# Reviewing a minibinder against a NadR/Ttd14 AAA domain protein

The surface this binder covers has two parts: a run of loops rich in charged and aromatic residues, and a helical stretch with acidic and aromatic side chains of its own. It belongs to a NadR/Ttd14 AAA domain-containing protein from Burkholderiales, and the sequence here may be just one domain. Every structure and outcome below reflects how a prediction model sees the interface, and none comes from the bench.

Target sequence: MGSGKSTTMRFIAKALEDAGRSALPVHERTDPHPVRATDELEHWFEPWRDTTPQDLAERALARWAAFVERTQDGSAIPVLDGQLFHGDLTHLLLMDAELALISDYVEALAATIAPLNPFVLYLWQDDVDKAIRTVCTERGPEWVDYQVNWKLAGPYCVRKGYRGLEGLVSLYRDYRGLTDELFRRLPLTKLAVENSRRDWPAYQQQILAALALQGHRGT

Starting binder, 86 residues: SERHRRIAAKLGREVRHASDAILDIQIRFLLREAARPGRIDPAAARDLEAIHASGSNDRAGQRASLVAVLRRSERVAELLYDFVMS

In silico complex, binder last:
Amino acid sequence: MGSGKSTTMRFIAKALEDAGRSALPVHERTDPHPVRATDELEHWFEPWRDTTPQDLAERALARWAAFVERTQDGSAIPVLDGQLFHGDLTHLLLMDAELALISDYVEALAATIAPLNPFVLYLWQDDVDKAIRTVCTERGPEWVDYQVNWKLAGPYCVRKGYRGLEGLVSLYRDYRGLTDELFRRLPLTKLAVENSRRDWPAYQQQILAALALQGHRGT
Amino acid sequence: SERHRRIAAKLGREVRHASDAILDIQIRFLLREAARPGRIDPAAARDLEAIHASGSNDRAGQRASLVAVLRRSERVAELLYDFVMS
Repeated sequence: MGSGKSTTMRFIAKALEDAGRSALPVHERTDPHPVRATDELEHWFEPWRDTTPQDLAERALARWAAFVERTQDGSAIPVLDGQLFHGDLTHLLLMDAELALISDYVEALAATIAPLNPFVLYLWQDDVDKAIRTVCTERGPEWVDYQVNWKLAGPYCVRKGYRGLEGLVSLYRDYRGLTDELFRRLPLTKLAVENSRRDWPAYQQQILAALALQGHRGT
Repeated sequence: SERHRRIAAKLGREVRHASDAILDIQIRFLLREAARPGRIDPAAARDLEAIHASGSNDRAGQRASLVAVLRRSERVAELLYDFVMS
């Protein structure tokens, strides 16, 4: 959502390398992606055309389990951009998955990755309406049209009757409510940073302090 | 490159199966990028113009031609992948 995730991921990866640790950055655009469950689907961008919420969740958890196994065998610290909540969780919401399924998925995911001693950084902006409208302006009308055409065609948005830009804003409000609750319940080492003021030096110092107290790295 | 081949294949699946509206948006985005200096190689830019010119009269042809451009031009493939993944 244009929240500075990639910039922060690069900052963390560099900080780890400066401290003498090997970092493995994993961007959203990484391909092959180690944990993204939709990549093999024929309609990889619209998984509701190919599969069910239960099947997608199972695929995602299996990929996470394999990733954990590989990571425990290596010395590099993975730094993932957006994968705990974005990606497959977004698709579960768009597929109109039951809240219980989503909650069970996140709980299982947390249990699966716990052996890596992960650190979860949640970047959020208080005014969701302003944040998404700012992103729409920055990305331009083709991006907005693209988001409206694929996200609002999904089962959740069809059921809610969400249309146009206002429908997209409503979707992001619902998503933020979901991720706020899931993050609050998440039984992992975590930090939430409200970043609407774009004071990146201050945010970066919070992140470094939290990582030093953890004594271990990972996002 | 191996990355180029993988993302071109993934984008090809999207191009072949996406709605006509989404196809038009993808083409419009790429034409906007082609108008910016140095963003897209000239041969690919000419191919994109031809794809746009065929319009709704040949959707299968548009899709096939766009898939071919994605396979030939790493620049076009990377730009479209960044757009759809952002």

The binder's first helix lies along the target's loops, from Arg29 to Trp44. Its second helix faces the target's Glu142, Asp145, Tyr146 and Asn149, while its fifth helix and C-terminus reach both regions. Each round mutates the incumbent, the best design so far, and is judged against it.

## Round 1: Q26H/R59K/S86D

Q26H/R59K/S86D ranks higher than the starting design and becomes the incumbent. At the binder's C-terminus, Ser86 hydrogen-bonds to the target's Trp143, whereas Asp86 forms salt bridges with the target's Arg29 and Arg139. The binder's His26 rests against Tyr146 as the glutamine did, and position 59, in the fourth helix, makes no lasting contact. The new charge pairing is a plausible cause, but this round alone cannot assign credit.

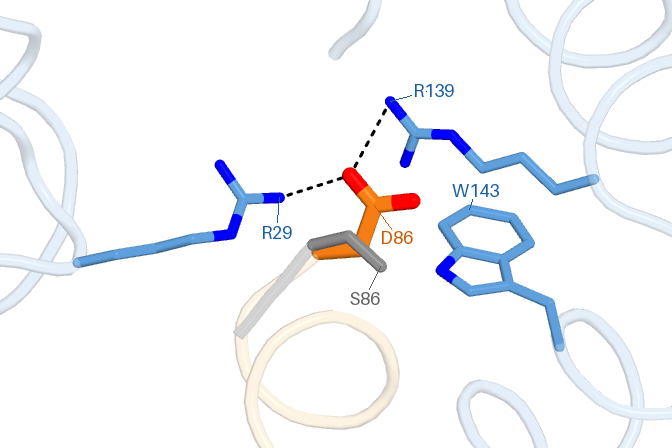
S86D with the target's Arg29, Arg139 and Trp143; close-ups show the old side chain in gray, the new in orange and target residues in blue. Here and below, any dashes link polar atoms that lie close in one sampled model; some don't hold up in repeat predictions, and the text doesn't count them.

## Round 2: D86S

D86S, which restores the serine, is expected to hurt and is not kept. The binder's Ser86 only grazes the target's Arg139 and Trp143, and the salt bridges disappear. This reversal isolates position 86 and suggests that a carboxylate suits this basic corner.

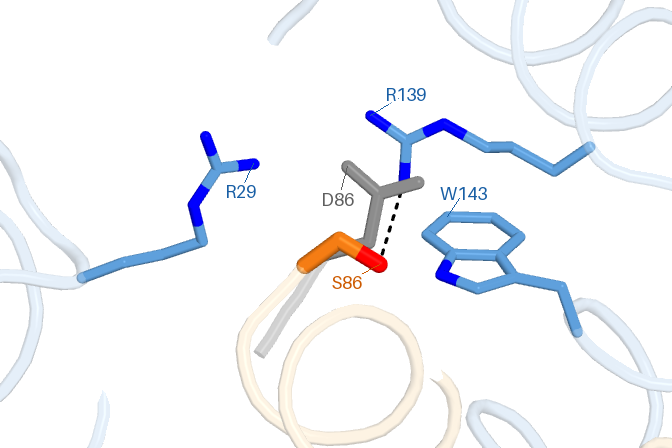
D86S with the target's Arg29, Arg139 and Trp143.

## Round 3: D82Y

With D82Y, in the fifth helix, the ranking is about the same, so the incumbent stays. The binder trades a salt bridge to the target's Arg29 for a ring lying against it, and its Asp86 also lets go of that arginine. Packing apparently serves about as well as charge here.

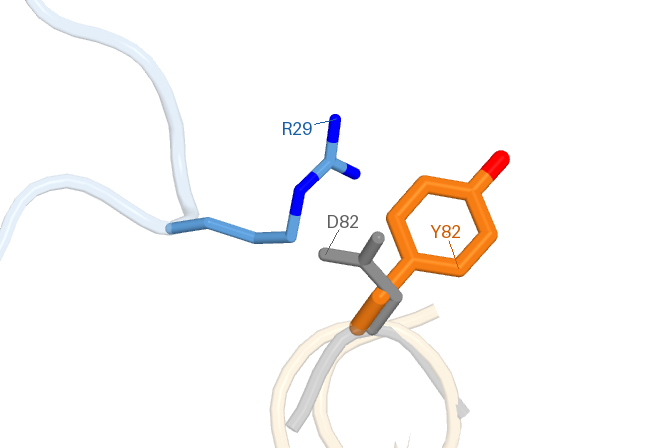
D82Y with the target's Arg29.

## Round 4: K10R/A18G/R28H

K10R/A18G/R28H ranks far lower and is dropped. The binder's Arg10 reproduces the lysine's contacts, including salt bridges to the target's Asp31 and Asp39. Gly18, in a binder loop, loses touch with the target's Phe45, and His28, in the second helix, gives up a salt bridge to Asp145 for a hydrogen bond to Glu142. Either loss could matter, as could glycine's flexibility, but the effects cannot be separated.

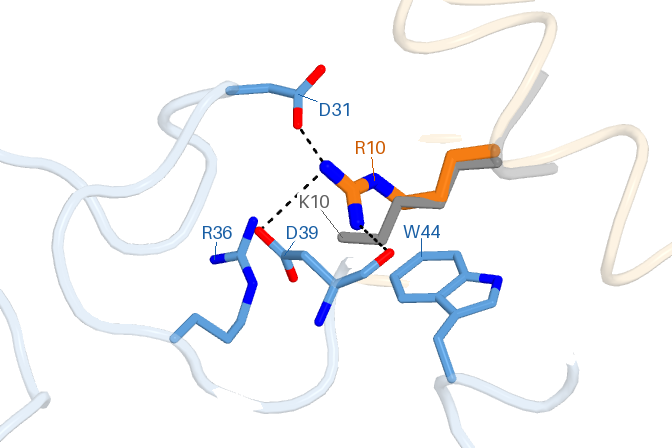
K10R with the target's Asp31, Arg36, Asp39 and Trp44.

## Round 5: R6E/R32Y/Y81Q

R6E/R32Y/Y81Q is predicted to bind far more weakly, and the incumbent stands. The variant cannot be placed on the target with confidence, so only the old contacts offer clues. The binder's Arg6 and Arg32 pair with the target's Asp31 and Glu142, and its Tyr81 lies against Arg29. Removing those positive charges and adding an acid near Asp31 may be responsible, though no single mutation can be blamed.

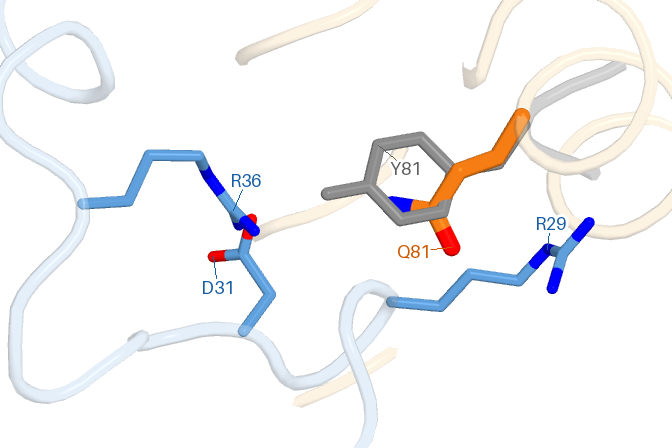
Y81Q, with the variant laid onto the earlier design's pose, beside the target's Arg29, Asp31 and Arg36.

## Round 6: E14Q

E14Q, in the first helix, is expected to help and is carried forward. Both side chains nestle among the target's Trp44, Phe45 and Tyr146 and hydrogen-bond to Tyr146, so the contacts do not explain the gain. One inference is that a neutral amide is easier to bury among aromatic rings than a carboxylate.

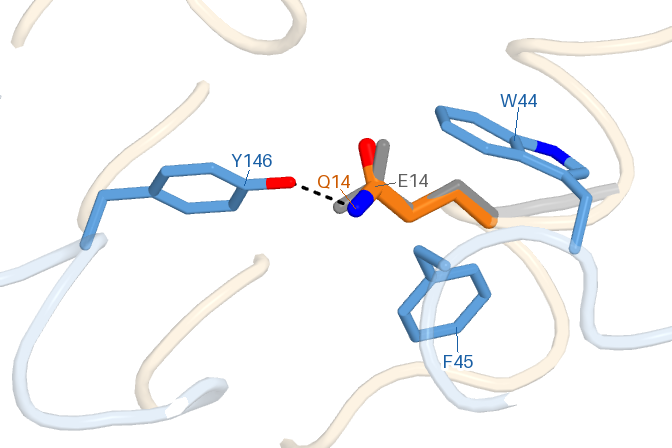
E14Q with the target's Trp44, Phe45 and Tyr146.

## Round 7: D86S

D86S, now alongside Gln14, ranks far lower and is set aside. The binder again loses its salt bridge and backbone hydrogen bond to the target's Arg139, and new hydrogen bonds elsewhere do not compensate. Asp86 no longer pairs with the target's Arg29 in this incumbent, which points to Arg139 as its important partner.

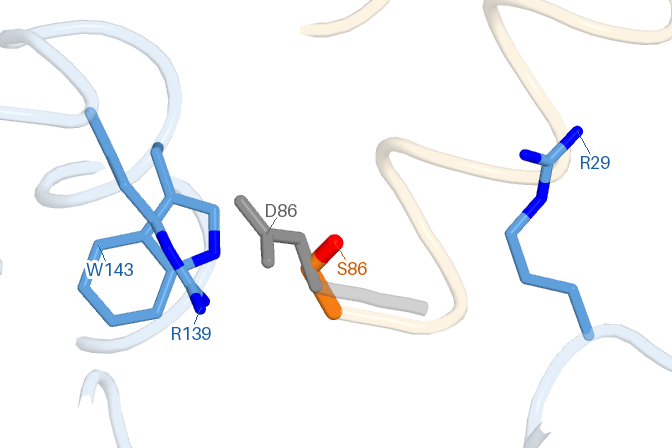
D86S with the target's Arg29, Arg139 and Trp143.

## Round 8: Q14Y

The Q14Y variant is predicted to bind more weakly, so Gln14 stays. The binder's tyrosine keeps contact with the target's Phe45 but shifts toward Leu41 and Glu42, leaving Trp44 and the hydrogen bond to Tyr146. The ring may be too bulky for the glutamine's niche.

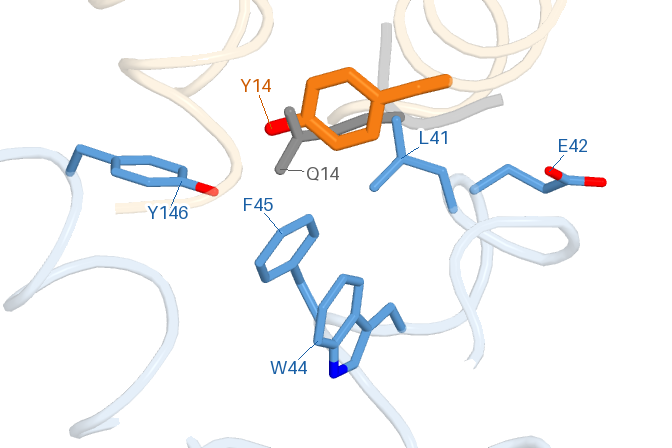
Q14Y with the target's Leu41, Glu42, Trp44, Phe45 and Tyr146.

## Round 9: K10E

K10E is expected to hurt badly and is discarded. The binder's Lys10, in the first helix, bridges the target's Asp31 and Asp39. Glutamate still touches Trp44 but breaks those bridges and puts a negative charge beside Asp31, while the binder's nearby Arg13 loses contacts too. This acidic patch appears to call for a positive partner.

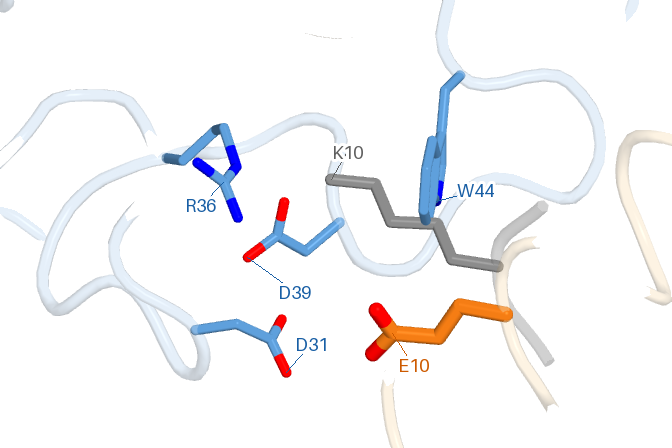
K10E with the target's Asp31, Arg36, Asp39 and Trp44.

## Round 10: R6A/R28H/V84F

The combination R6A/R28H/V84F ranks far lower and goes no further. Shortening the binder's Arg6 removes its salt bridge and hydrogen bond to the target's Asp31, and His28 fails to hold Asp145. The binder's Phe84 extends the valine's contact with Tyr146 to Trp44 and Phe45, but Gln14 loses Tyr146. Lost charge pairs or crowding could each be responsible.

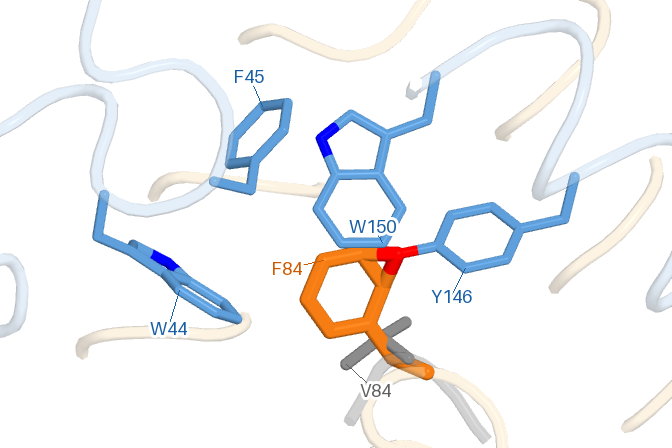
V84F with the target's Trp44, Phe45, Tyr146 and Trp150.

## Round 11: Q14L

Q14L is expected to hurt, leaving the incumbent unchanged. The binder's leucine still sits against the target's Trp44 and Phe45, but it loses Tyr146 and cannot hydrogen-bond through its side chain. Being neutral seems insufficient here without a polar tip.

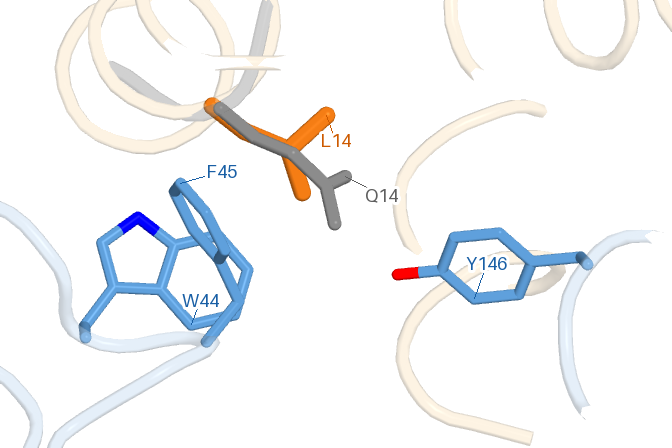
Q14L with the target's Trp44, Phe45 and Tyr146.

## Round 12: H26F

With H26F, in the second helix, the binder is predicted to bind more tightly, and it takes over as incumbent. His26 only brushes the target's Tyr146, while Phe26 settles against both Tyr146 and Phe45. A larger, nonpolar ring probably fits this aromatic cluster better. The binder's Gln14 now hydrogen-bonds to the backbone of the target's Glu42 and Trp44.

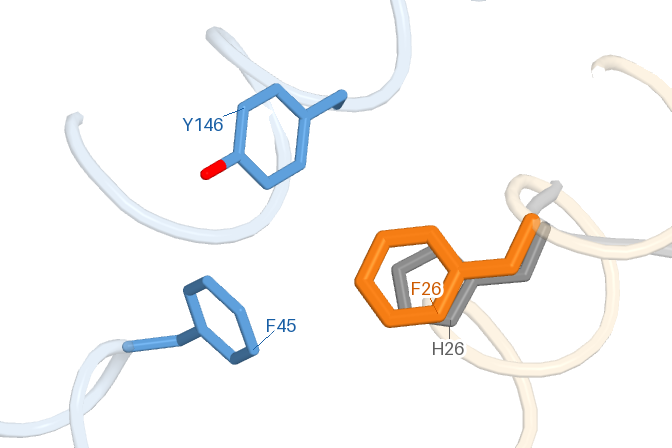
H26F with the target's Phe45 and Tyr146.

## Round 13: D82E

D82E leaves the ranking essentially level, and Asp82 is retained. The binder's longer glutamate stays against the target's Arg29 without forming the salt bridge. Together with the tyrosine result, this suggests the bridge is dispensable.

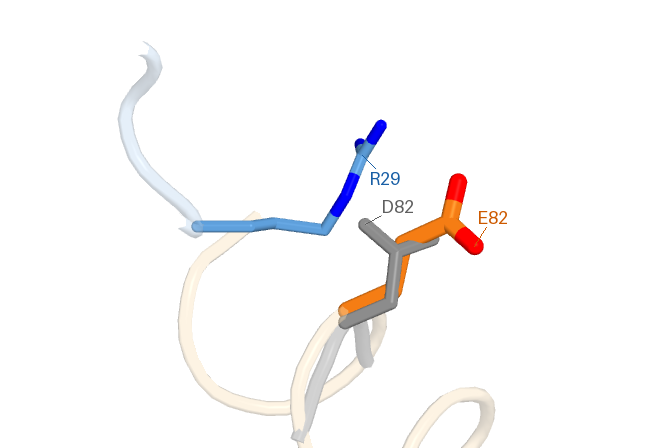
D82E with the target's Arg29.

## Round 14: M85F

M85F, in the fifth helix, ranks lower and is not adopted. Both side chains touch the target's Trp44, but with phenylalanine present the binder's Lys10 and Val84 lose contact with that tryptophan. A rigid ring may disturb neighbors that flexible methionine accommodates.

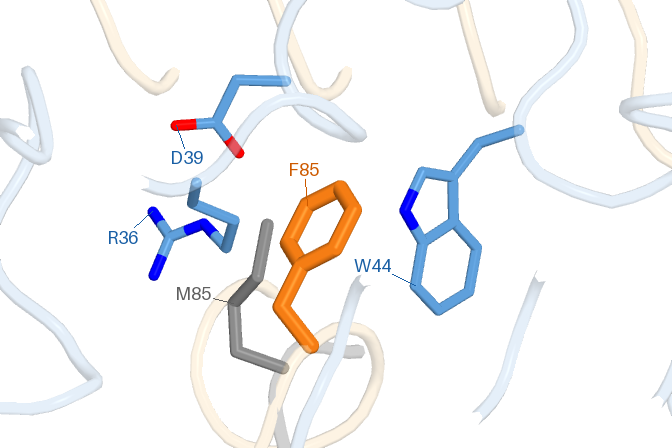
M85F with the target's Arg36, Asp39 and Trp44.

## Round 15: L11V/Y81L/F83L

L11V/Y81L/F83L is predicted to bind much more weakly, so the incumbent remains. The binder's Leu81 loses the tyrosine's contact with the target's Arg29 and its hydrogen bond to Arg36. Leu83 keeps the target's Trp143 and Tyr146 but not Glu142, and Val11 gives up a marginal contact with Trp44. Losing the aromatic rings is a likely cause, although each mutation's share is unknown.

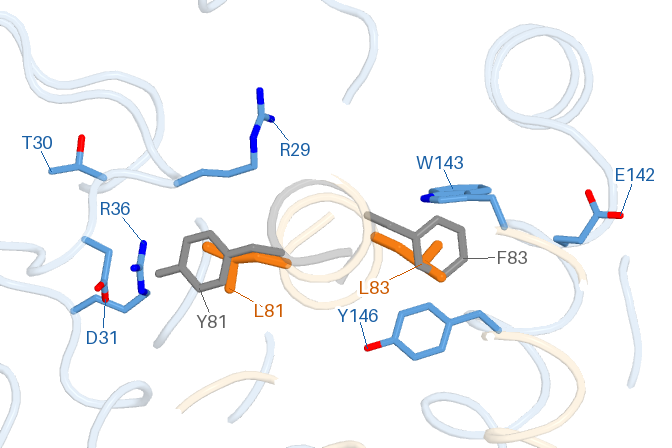
F83L and Y81L with the target's Arg29, Asp31, Arg36, Glu142, Trp143 and Tyr146.

## Round 16: Y81D

Y81D ranks lower and is not carried on. An acid might seem a natural partner for the target's Arg29 and Arg36, yet the binder's Asp81 makes no lasting contact with either. Tyrosine's reach and flat face probably matter more here than opposite charge.

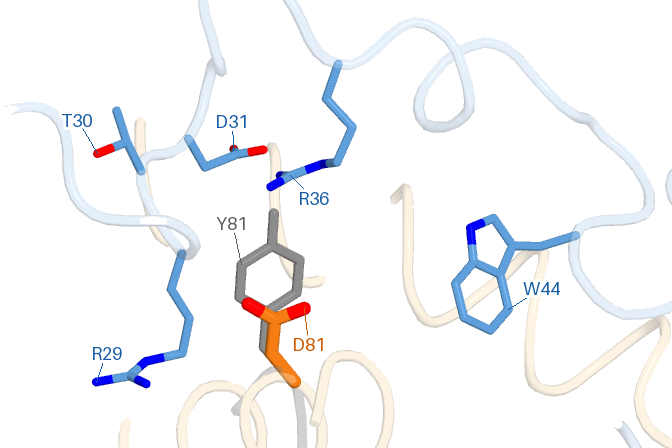
Y81D with the target's Arg29, Thr30, Asp31, Arg36 and Trp44.

## Round 17: Q14K

Q14K is expected to hurt, and the glutamine is kept. The binder's lysine remains against the target's Trp44 and Phe45 but loses the hydrogen bonds to the Glu42 and Trp44 backbone. Since glutamate, tyrosine and leucine also trail glutamine, the site seems to prefer a slim, uncharged, polar side chain.

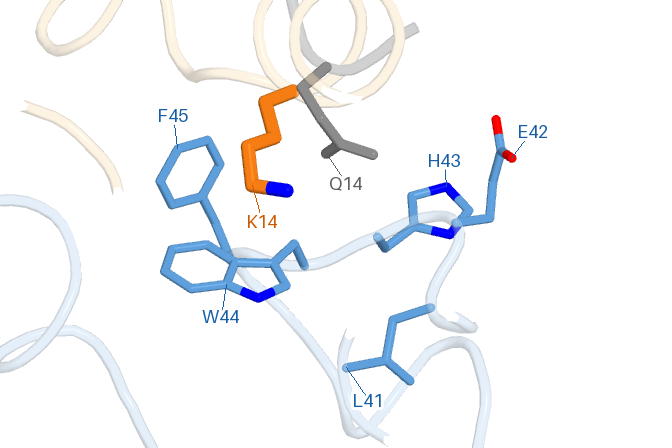
Q14K with the target's Leu41, Glu42, His43, Trp44 and Phe45.

## Round 18: Q14L/F26N/Y81F

Q14L/F26N/Y81F ranks far lower, and the incumbent holds. The binder's Leu14 lacks the hydrogen bonds to the target's loop backbone, Asn26 leaves Phe45 and hardly reaches Tyr146, and Phe81 keeps Arg29 but has no hydroxyl for Arg36. Q14L ranked lower by itself in an earlier design, and the other losses may add to that.

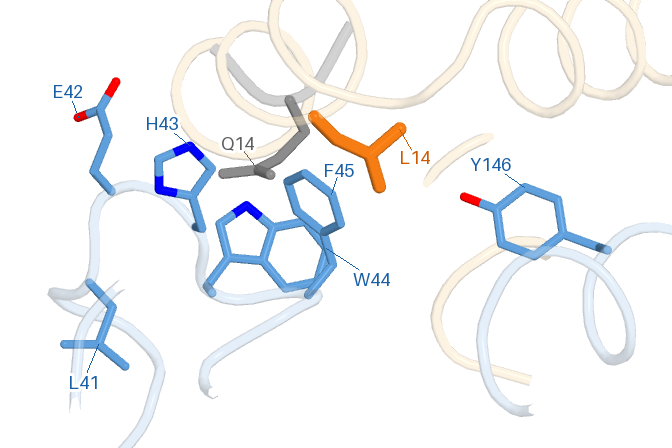
Q14L with the target's Glu42, Trp44, Phe45 and Tyr146.

## What the predictions favor

The best design is the incumbent from round 12, which differs from the start by E14Q/Q26F/R59K/S86D. It ranks far higher than the starting binder, and its interface is predicted with confidence.

Final binder: SERHRRIAAKLGRQVRHASDAILDIFIRFLLREAARPGRIDPAAARDLEAIHASGSNDKAGQRASLVAVLRRSERVAELLYDFVMD

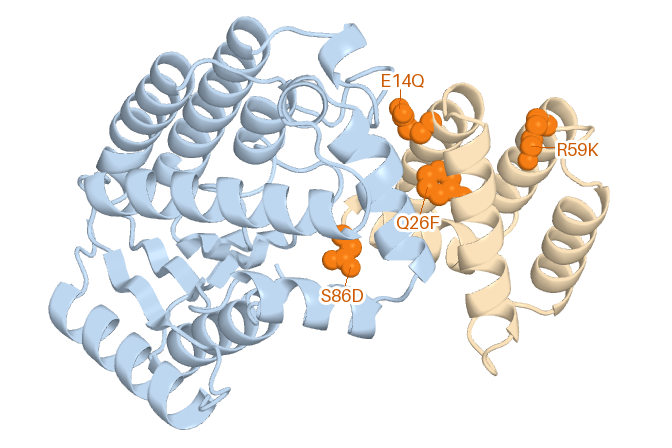
The whole final complex, with the target in pale blue, the binder in pale orange and side chains that differ from the start as orange spheres.

Around the target's Trp44, Phe45 and Tyr146, the predictions favor a nonpolar aromatic ring at binder position 26, a neutral amide at 14 and methionine over phenylalanine at 85. The binder's Ile22, Ile25, Phe83 and Val84 supply further packing, though none was tested alone.

Around that core, they favor matched charges, most clearly a positive residue at binder position 10 for the target's Asp31 and an acid at 86 for Arg139. The binder's Arg6, Arg28 and Arg32 pair with the target's Asp31, Asp145 and Glu142 and look worth keeping, although they were only changed in combinations. Tyrosine is favored at binder position 81, against the target's Arg29 and Arg36, while 82 tolerates aspartate, glutamate or tyrosine. Nothing shows that Lys59 contributes.

The changes the predictions argue against in the binder are an acid at 10 or 81, serine at 86, a rigid ring at 85, and a charged, bulky or purely nonpolar side chain at 14.